The target is alpha subunit 6 of the Giardia 20S proteasome: MSYDSDVATFSPTGKLNQITYAMEAPSFGSPSVGLASKDAVVLVAVRRQTTPLSSFQDKLFEVDKHIGICISGIYADAYKMLRLLRDECTEYTYVYDTPHPVGPLVAKLAEDAQARTQFWGYRPYGASLLIGGIDTRNNKQTPRLYVLSPNAVFKEYRAVSLGMGSQTINTHLKSHVDEYENASVERLIALALDSLGTGVKDCRPSEKNLSIGVLDRTTGGVLRILTKEEILPHIQRFELDNPLQDIDQDSDNLD

The starting binder is a 125-residue nanobody: QVQLQESGGGLVQAGGSLRLSCTTSGFIDNLYVMSWFRQAPGEEREFVGEIRAGSGSTRYADSVKGRFTISRDNAKNTFYLQMNSLKTEDTAVYYCARRNAMIVNPYDPDNYDPWGQGTQVTVSS

Structure prediction before any mutation:
Amino acid sequence: MSYDSDVATFSPTGKLNQITYAMEAPSFGSPSVGLASKDAVVLVAVRRQTTPLSSFQDKLFEVDKHIGICISGIYADAYKMLRLLRDECTEYTYVYDTPHPVGPLVAKLAEDAQARTQFWGYRPYGASLLIGGIDTRNNKQTPRLYVLSPNAVFKEYRAVSLGMGSQTINTHLKSHVDEYENASVERLIALALDSLGTGVKDCRPSEKNLSIGVLDRTTGGVLRILTKEEILPHIQRFELDNPLQDIDQDSDNLD
Amino acid sequence: QVQLQESGGGLVQAGGSLRLSCTTSGFIDNLYVMSWFRQAPGEEREFVGEIRAGSGSTRYADSVKGRFTISRDNAKNTFYLQMNSLKTEDTAVYYCARRNAMIVNPYDPDNYDPWGQGTQVTVSS
């Protein structure tokens, strides 16, 4: 993904254009999905390969043991945001001897993002973050899922997607709104993959391009990034439930 | 494009009851949550309660729990706020608003679109 934010102007009208352009940048990135139940958060990202010989770009990152993110948009901006999150979590734990609560952490990053929309000589971040984590309070662990947008707005979601085709993916997610609260981790992963399958064909989930992170309070609330071996059964189920049809639409529909 | 309109506000004595209505211009399906907010003079809008359009489940602010009830009449495209045991501190403009059910936090007014125009409730001592 190319970086083009240096073209922004510094007039009042130019600042509005910067924000508009920054809001568009995440929609050009590969898709990611976050889903939350009463017990878990699942983060699923499709990594993008720009050439057949290049490696896949990572999209799923650990912030702290109890927090993971997916990035979408300009990677340089997203990496800066990731560093700010990590530094804040480290300082909080040092001062208070407890893990950083997810909502206040996202709010602190949003303050930095807001400053960048308001000051001359700064440009908005051209990245969105999908932030999943587990809060611990009074021995109760609660899954949380947030999106932070380039206009510094953040919201907590039950399920949401970012990136290419996210409108179609979000429509699929919305049709399942009543299922998330009590869903198993296996069901959350299935719903995430099915929703990604409704998106852009170039970003269809496969064992080569998929990253899955799980935060599950019943297993300690620590981020687990699934191995390729652990991902494979999920992809196999996805392919059985969502067979490819468009490749077989040639003039000779072989049955 | 969905429009919301509140009605039923007025003057009522402390201890009394009042029922507010929120009429919607179209059917509100299970993708949404309908909420009531209130705003006293000089204050920010405050969450009062919500009803999930799909399941009918409700949630209330601590300040009104046990006194206020939210319900729905699908045939009339109307949501209701039944307010009982009213106190002078319940005096406010009351608004109904719609939130995407996928957005979790009910307290932030920025999570809602559209809003109704509001109806005044005044509780006298």

The site spans target residues Lys155 to Val160, a stretch of strand and loop, and helical residues between Asn170 and Tyr180. Numbering runs sequentially along each chain, so any residue numbered above 125 is the target's. Every structure and effect described here comes from computer prediction, with nothing measured. Each variant is built on the working design, the best so far, which at first is the starting nanobody.

## Positions 31, 52 and 100

Binder Leu31 rests against target Lys174, Asn100 grazes that lysine, and Arg52 sits near the like-charged Arg158. Will the target be bound less tightly with isoleucine in place of Leu31, lysine in place of Arg52 and threonine in place of Asn100?

Yes, far less tightly, by prediction. No reliable bound structure emerges to show which change is responsible.

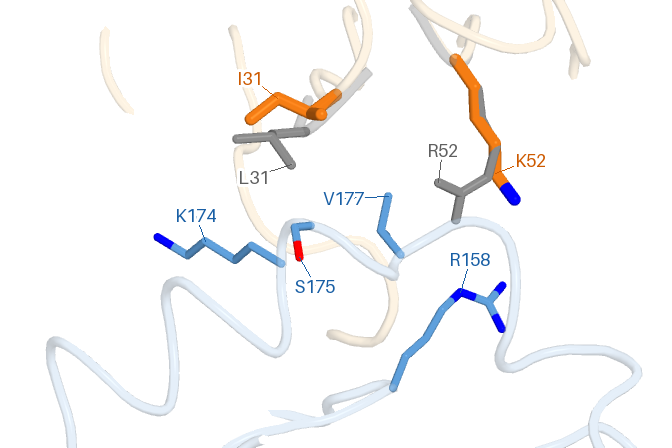
Ile31 and Lys52 laid onto the earlier pose (old side chains gray, new orange), with target Arg158, Lys174, Ser175 and Val177 in blue. Each close-up shows one of several predicted models, with close polar atoms joined by dashes; the text goes by what most predictions agree on, which may be fewer bonds.

## Position 104

Val104, in the binder's CDR3 loop, pairs backbones with target Glu156 and lies against it and Tyr157. Would lysine in place of Val104 improve our hit?

No, it is a large predicted setback, and the binder's placement becomes uncertain. A long, charged side chain may suit this backbone pairing less than compact valine does.

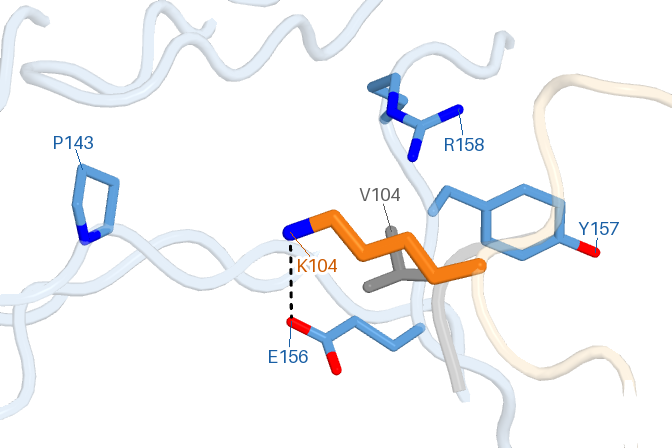
Lysine in place of Val104, near target Glu156, Tyr157 and Arg158.

## Positions 101, 102 and 103

Binder Ala101 brushes target Arg158 and Val177, and Ile103 leans on Tyr157. Met102 pairs backbones with Arg158 and nestles among Ala159, Leu173, Lys174, Val177 and Tyr180. Could glutamate in place of Ala101, tryptophan in place of Met102 and tyrosine in place of Ile103 boost affinity?

No, predicted binding falls sharply, leaving no trustworthy complex. The two added aromatics may crowd the site, though the glutamate could also contribute.

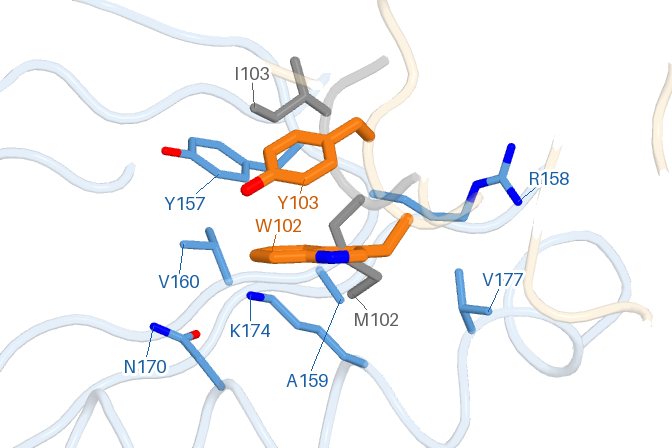
Binder Trp102 and Tyr103, near target Tyr157, Arg158, Ala159 and Lys174.

## Position 101

Ala101 makes only glancing contact with target Arg158 and Val177. What verdict would you give tryptophan in its place?

Favourable: predicted binding goes up, and this becomes the working design. Trp101 presses against both residues, probably covering surface that alanine leaves bare, and its backbone hydrogen-bonds to Arg158. Binder Arg52 gains a salt bridge to target Asp178, although Arg99 now approaches the like-charged Arg158.

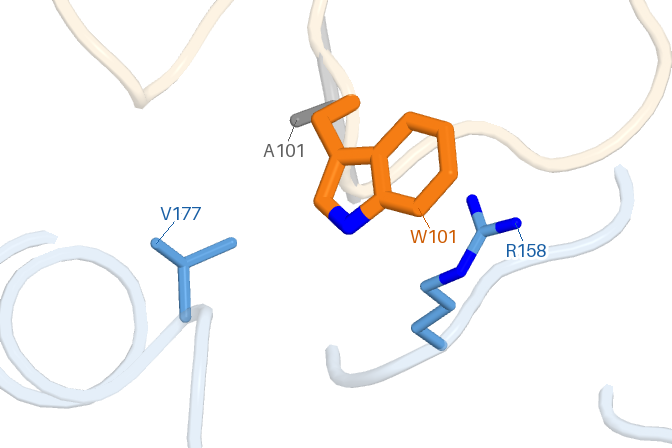
Tryptophan in place of Ala101, with target Arg158 and Val177.

## Positions 30, 101 and 102

Binder Asn30 hydrogen-bonds to target Asp178, while Trp101 and Met102 reach from Arg158 to the helical residues. Would a design with glutamate in place of Asn30, glutamine in place of Trp101 and phenylalanine in place of Met102 bind less well?

Yes, it is expected to bind far less well, with no dependable pose. Losing tryptophan's broad face or methionine's flexibility could be the cause.

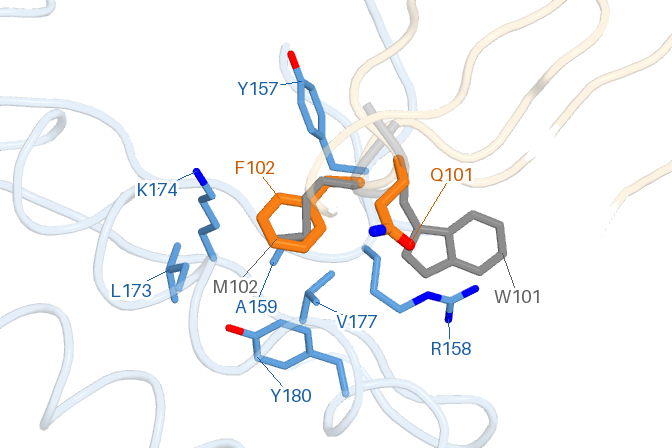
Binder Gln101 and Phe102, near target Arg158, Leu173, Val177 and Tyr180.

## Positions 100 and 110

In CDR3, Asn100 skims target Lys174, and the backbone of Asp110 hydrogen-bonds to Lys155. Will the target be held less tightly with arginine in place of Asn100 and isoleucine in place of Asp110?

Yes, much less tightly in the prediction, which cannot place the binder with confidence. Both changes make the loop more positive near target lysines, so repulsion is plausible.

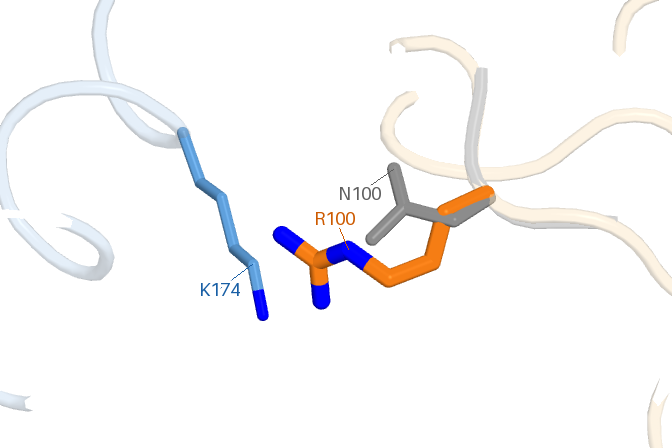
Arginine in place of Asn100, laid onto the earlier pose beside target Lys174.

## Positions 30, 52 and 102

Binder Asn30 and Arg52 both hold target Asp178, and Met102 lies between Ala159 and the helical residues. Would aspartates in place of Asn30 and Arg52, plus leucine in place of Met102, improve our hit?

No, it is a lateral move by prediction and is not kept. Asp52 forms a salt bridge with target Lys174, which also bonds to the backbone of Asp30. Leu102 preserves the backbone pairing and similar packing, while Trp101 loses its bond to Arg158. Gains and losses seem to cancel.

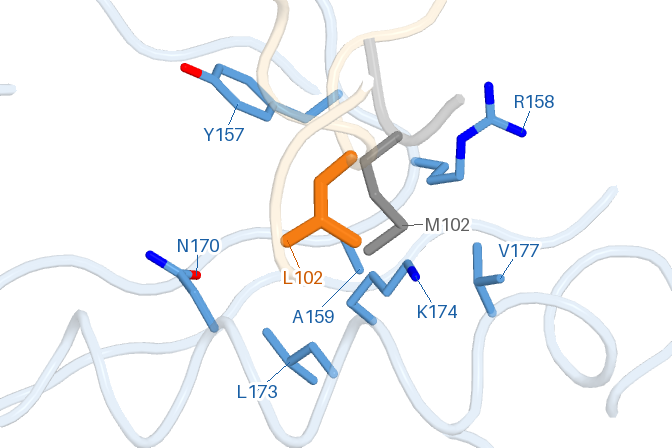
Leucine in place of Met102, near target Ala159, Asn170, Leu173 and Lys174.

## Position 31

Leu31, in CDR1, now touches target Lys174 and Val177. Could glutamine in its place strengthen binding?

No, computed binding stays level, and leucine remains. Gln31 still meets Lys174 but misses Val177, and binder Met102 slips off Tyr180. Those two contacts may matter little here.

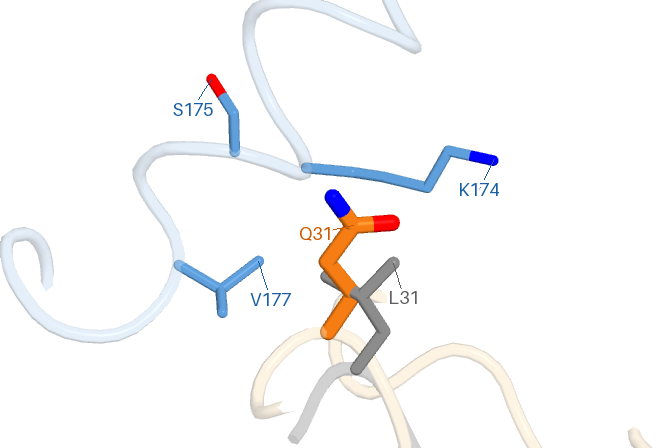
Glutamine in place of Leu31, with target Lys174, Ser175 and Val177.

## Positions 52, 103 and 104

Binder Arg52 bridges to target Asp178, Ile103 touches Tyr157, and Val104 lies along Glu156 to Arg158. How would you judge histidine in place of Arg52, tyrosine in place of Ile103 and isoleucine in place of Val104?

Very unfavourably: predicted binding plunges, and no convincing complex forms. Giving up arginine's charge or adding bulk beside Tyr157 might explain it.

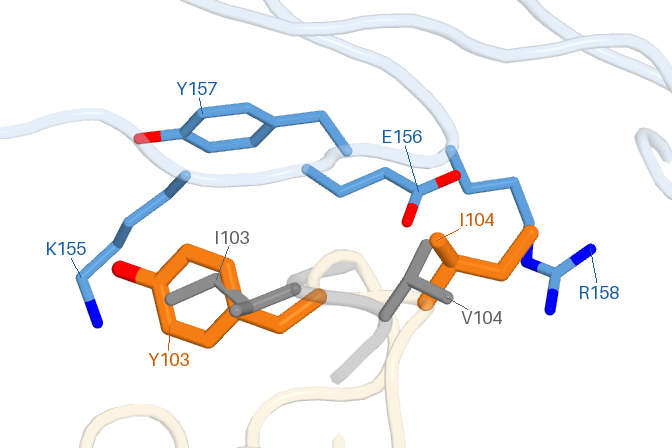
Binder Tyr103 and Ile104, with target Lys155 through Arg158.

## Positions 28 and 101

Binder Ile28 has no lasting target contact, whereas Trp101 covers Arg158 and Val177. Would a design with leucine in place of Ile28 and proline in place of Trp101 bind less well?

No, it is predicted to bind better, and both changes carry forward. Leu28 stays off the interface and Pro101 meets target Lys174. Binder Leu31 picks up Ser175 and Asn111 picks up Lys155, but the hydrogen bonds from positions 30 and 101 disappear. Proline may stiffen the loop, and Arg99 no longer sits near Arg158, though neither change can be credited alone.

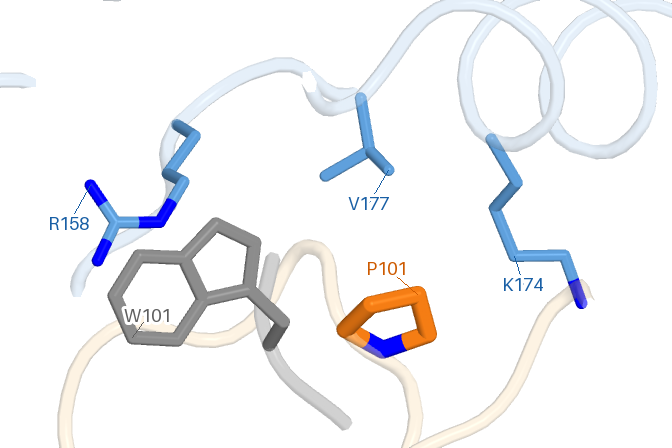
Proline in place of Trp101, with target Arg158, Lys174 and Val177.

## Position 33

Val33, in CDR1, makes no consistent contact with the target. Will binding loosen with tyrosine in its place?

No, it is predicted to tighten, so Tyr33 joins the working design. The tyrosine has no steady contact either. Binder Pro101 gains target Val177 while Leu31 loses Ser175, shifts that do not clearly explain the result.

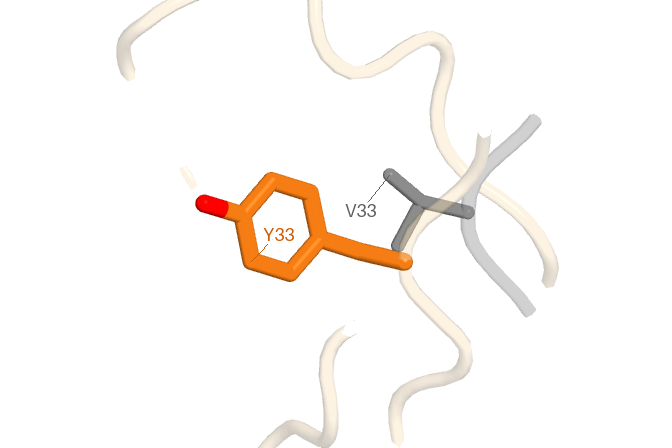
Tyrosine in place of Val33, with no target residue close enough to draw.

## Positions 31, 100 and 101

Binder Leu31 and Pro101 rest on target Lys174, Asn100 just reaches it, and Pro101 also touches Val177. Would glutamine in place of Leu31, aspartate in place of Asn100 and tryptophan in place of Pro101 improve our hit?

Yes, it is a predicted improvement, and all three are kept. Asp100 forms a salt bridge with Lys174, and Gln31 hydrogen-bonds to that lysine's backbone. Trp101 regains its bond to Arg158 and spreads over it, Ala159, Val177 and Tyr180. Binder Tyr33 now lies against Arg158 and bonds to it, and Asn30 recovers Asp178. Matched charge and broader packing probably work together.

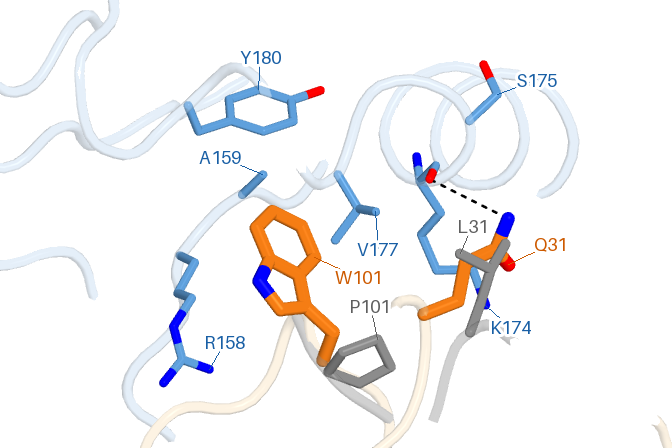
Binder Gln31 and Trp101, near target Arg158, Lys174, Val177 and Tyr180.

## Positions 102, 103 and 111

Binder Met102 now contacts target Ala159, Val160, Asn170 and Lys174. Ile103 touches Tyr157 and bonds through its backbone to Arg158, and Asn111 sits against Lys155. Could leucines in place of Met102 and Ile103, with glutamate in place of Asn111, raise affinity?

No, modelled binding drops steeply. Leu102 keeps its backbone pairing, but Leu103 loses the Arg158 bond, Glu111 ends up grazing the like-charged Glu156, and binder Asn30 and Gln31 lose their hydrogen bonds. Since Leu102 is tolerated in an earlier design, the other two changes are likelier suspects.

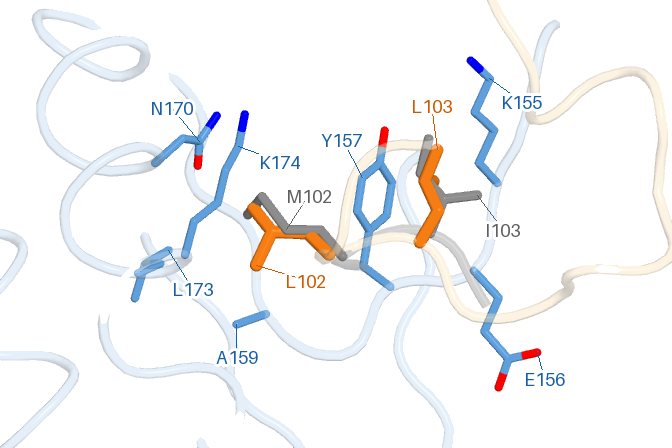
Binder Leu102 and Leu103, near target Lys155, Tyr157, Ala159 and Leu173.

## Positions 30 and 103

Binder Asn30 hydrogen-bonds to target Asp178, and Ile103 engages Tyr157 and Arg158. What is your verdict on lysine in place of Asn30 and tryptophan in place of Ile103?

Unfavourable: computed binding goes far down, without a credible pose. Lysine would seem to complement Asp178, so bulk at 103 is a plausible, unproven cause.

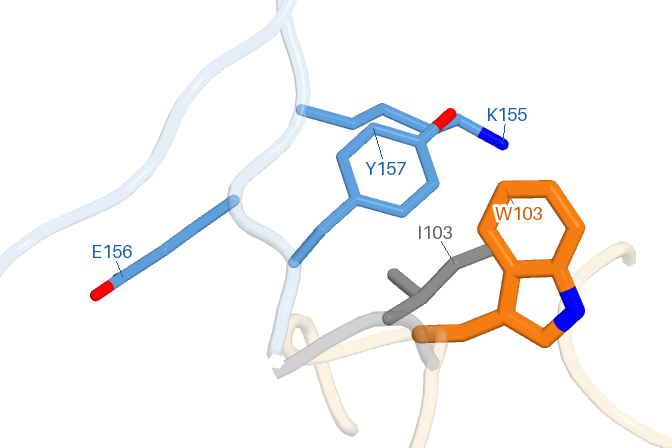
Tryptophan in place of Ile103, with target Lys155, Glu156 and Tyr157.

## Positions 33 and 111

Binder Tyr33 touches and hydrogen-bonds to target Arg158, while Asn111 contacts Lys155. Would a design with isoleucine in place of Tyr33 and valine in place of Asn111 bind less well?

Yes, far less well, by prediction. Val111 still meets Lys155, but Ile33 hardly reaches Arg158. Binder Asp100 loses its packing against Lys174, and Asp110 its bond to Lys155. Tyrosine's reach and hydroxyl are probably missed.

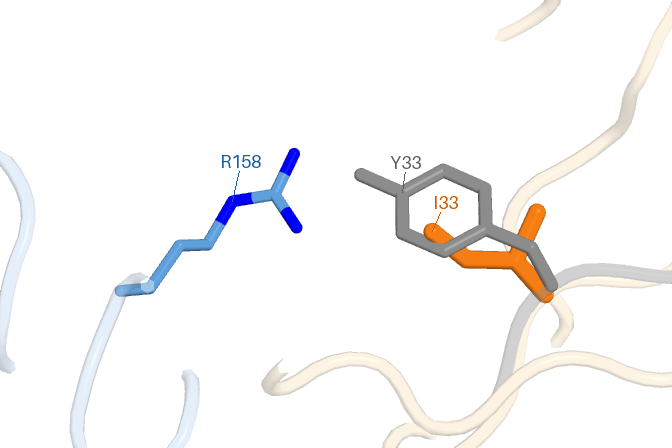
Isoleucine in place of Tyr33, with target Arg158.

## What the predictions favor

The best design carries Leu28, Gln31, Tyr33, Asp100 and Trp101, has a confidently modelled interface, and is predicted to bind far better than the start: QVQLQESGGGLVQAGGSLRLSCTTSGFLDNQYYMSWFRQAPGEEREFVGEIRAGSGSTRYADSVKGRFTISRDNAKNTFYLQMNSLKTEDTAVYYCARRDWMIVNPYDPDNYDPWGQGTQVTVSS

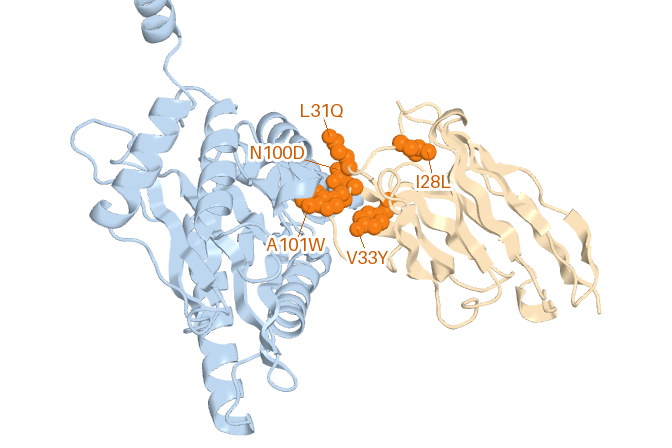
The final complex, target pale blue and binder pale orange, with side chains that differ from the start as orange spheres.

Binder positions 101 to 104 form the core, pairing backbones with target Glu156 and Arg158. The predictions favor nonaromatic, hydrophobic side chains at 102 to 104: methionine, isoleucine and valine. Position 101 has room for tryptophan, although proline also features in an improved design.

Around that core, they favor polar partners: binder Asp100 and Gln31 for target Lys174, Asn30 and Arg52 for Asp178, and Tyr33 for Arg158, with Asp110 and Asn111 beside Lys155.

They disfavor lysine at 104. Aromatics at 102 or 103, arginine at 100 and replacements for Asn111 also look worth avoiding, though these appear only alongside other changes.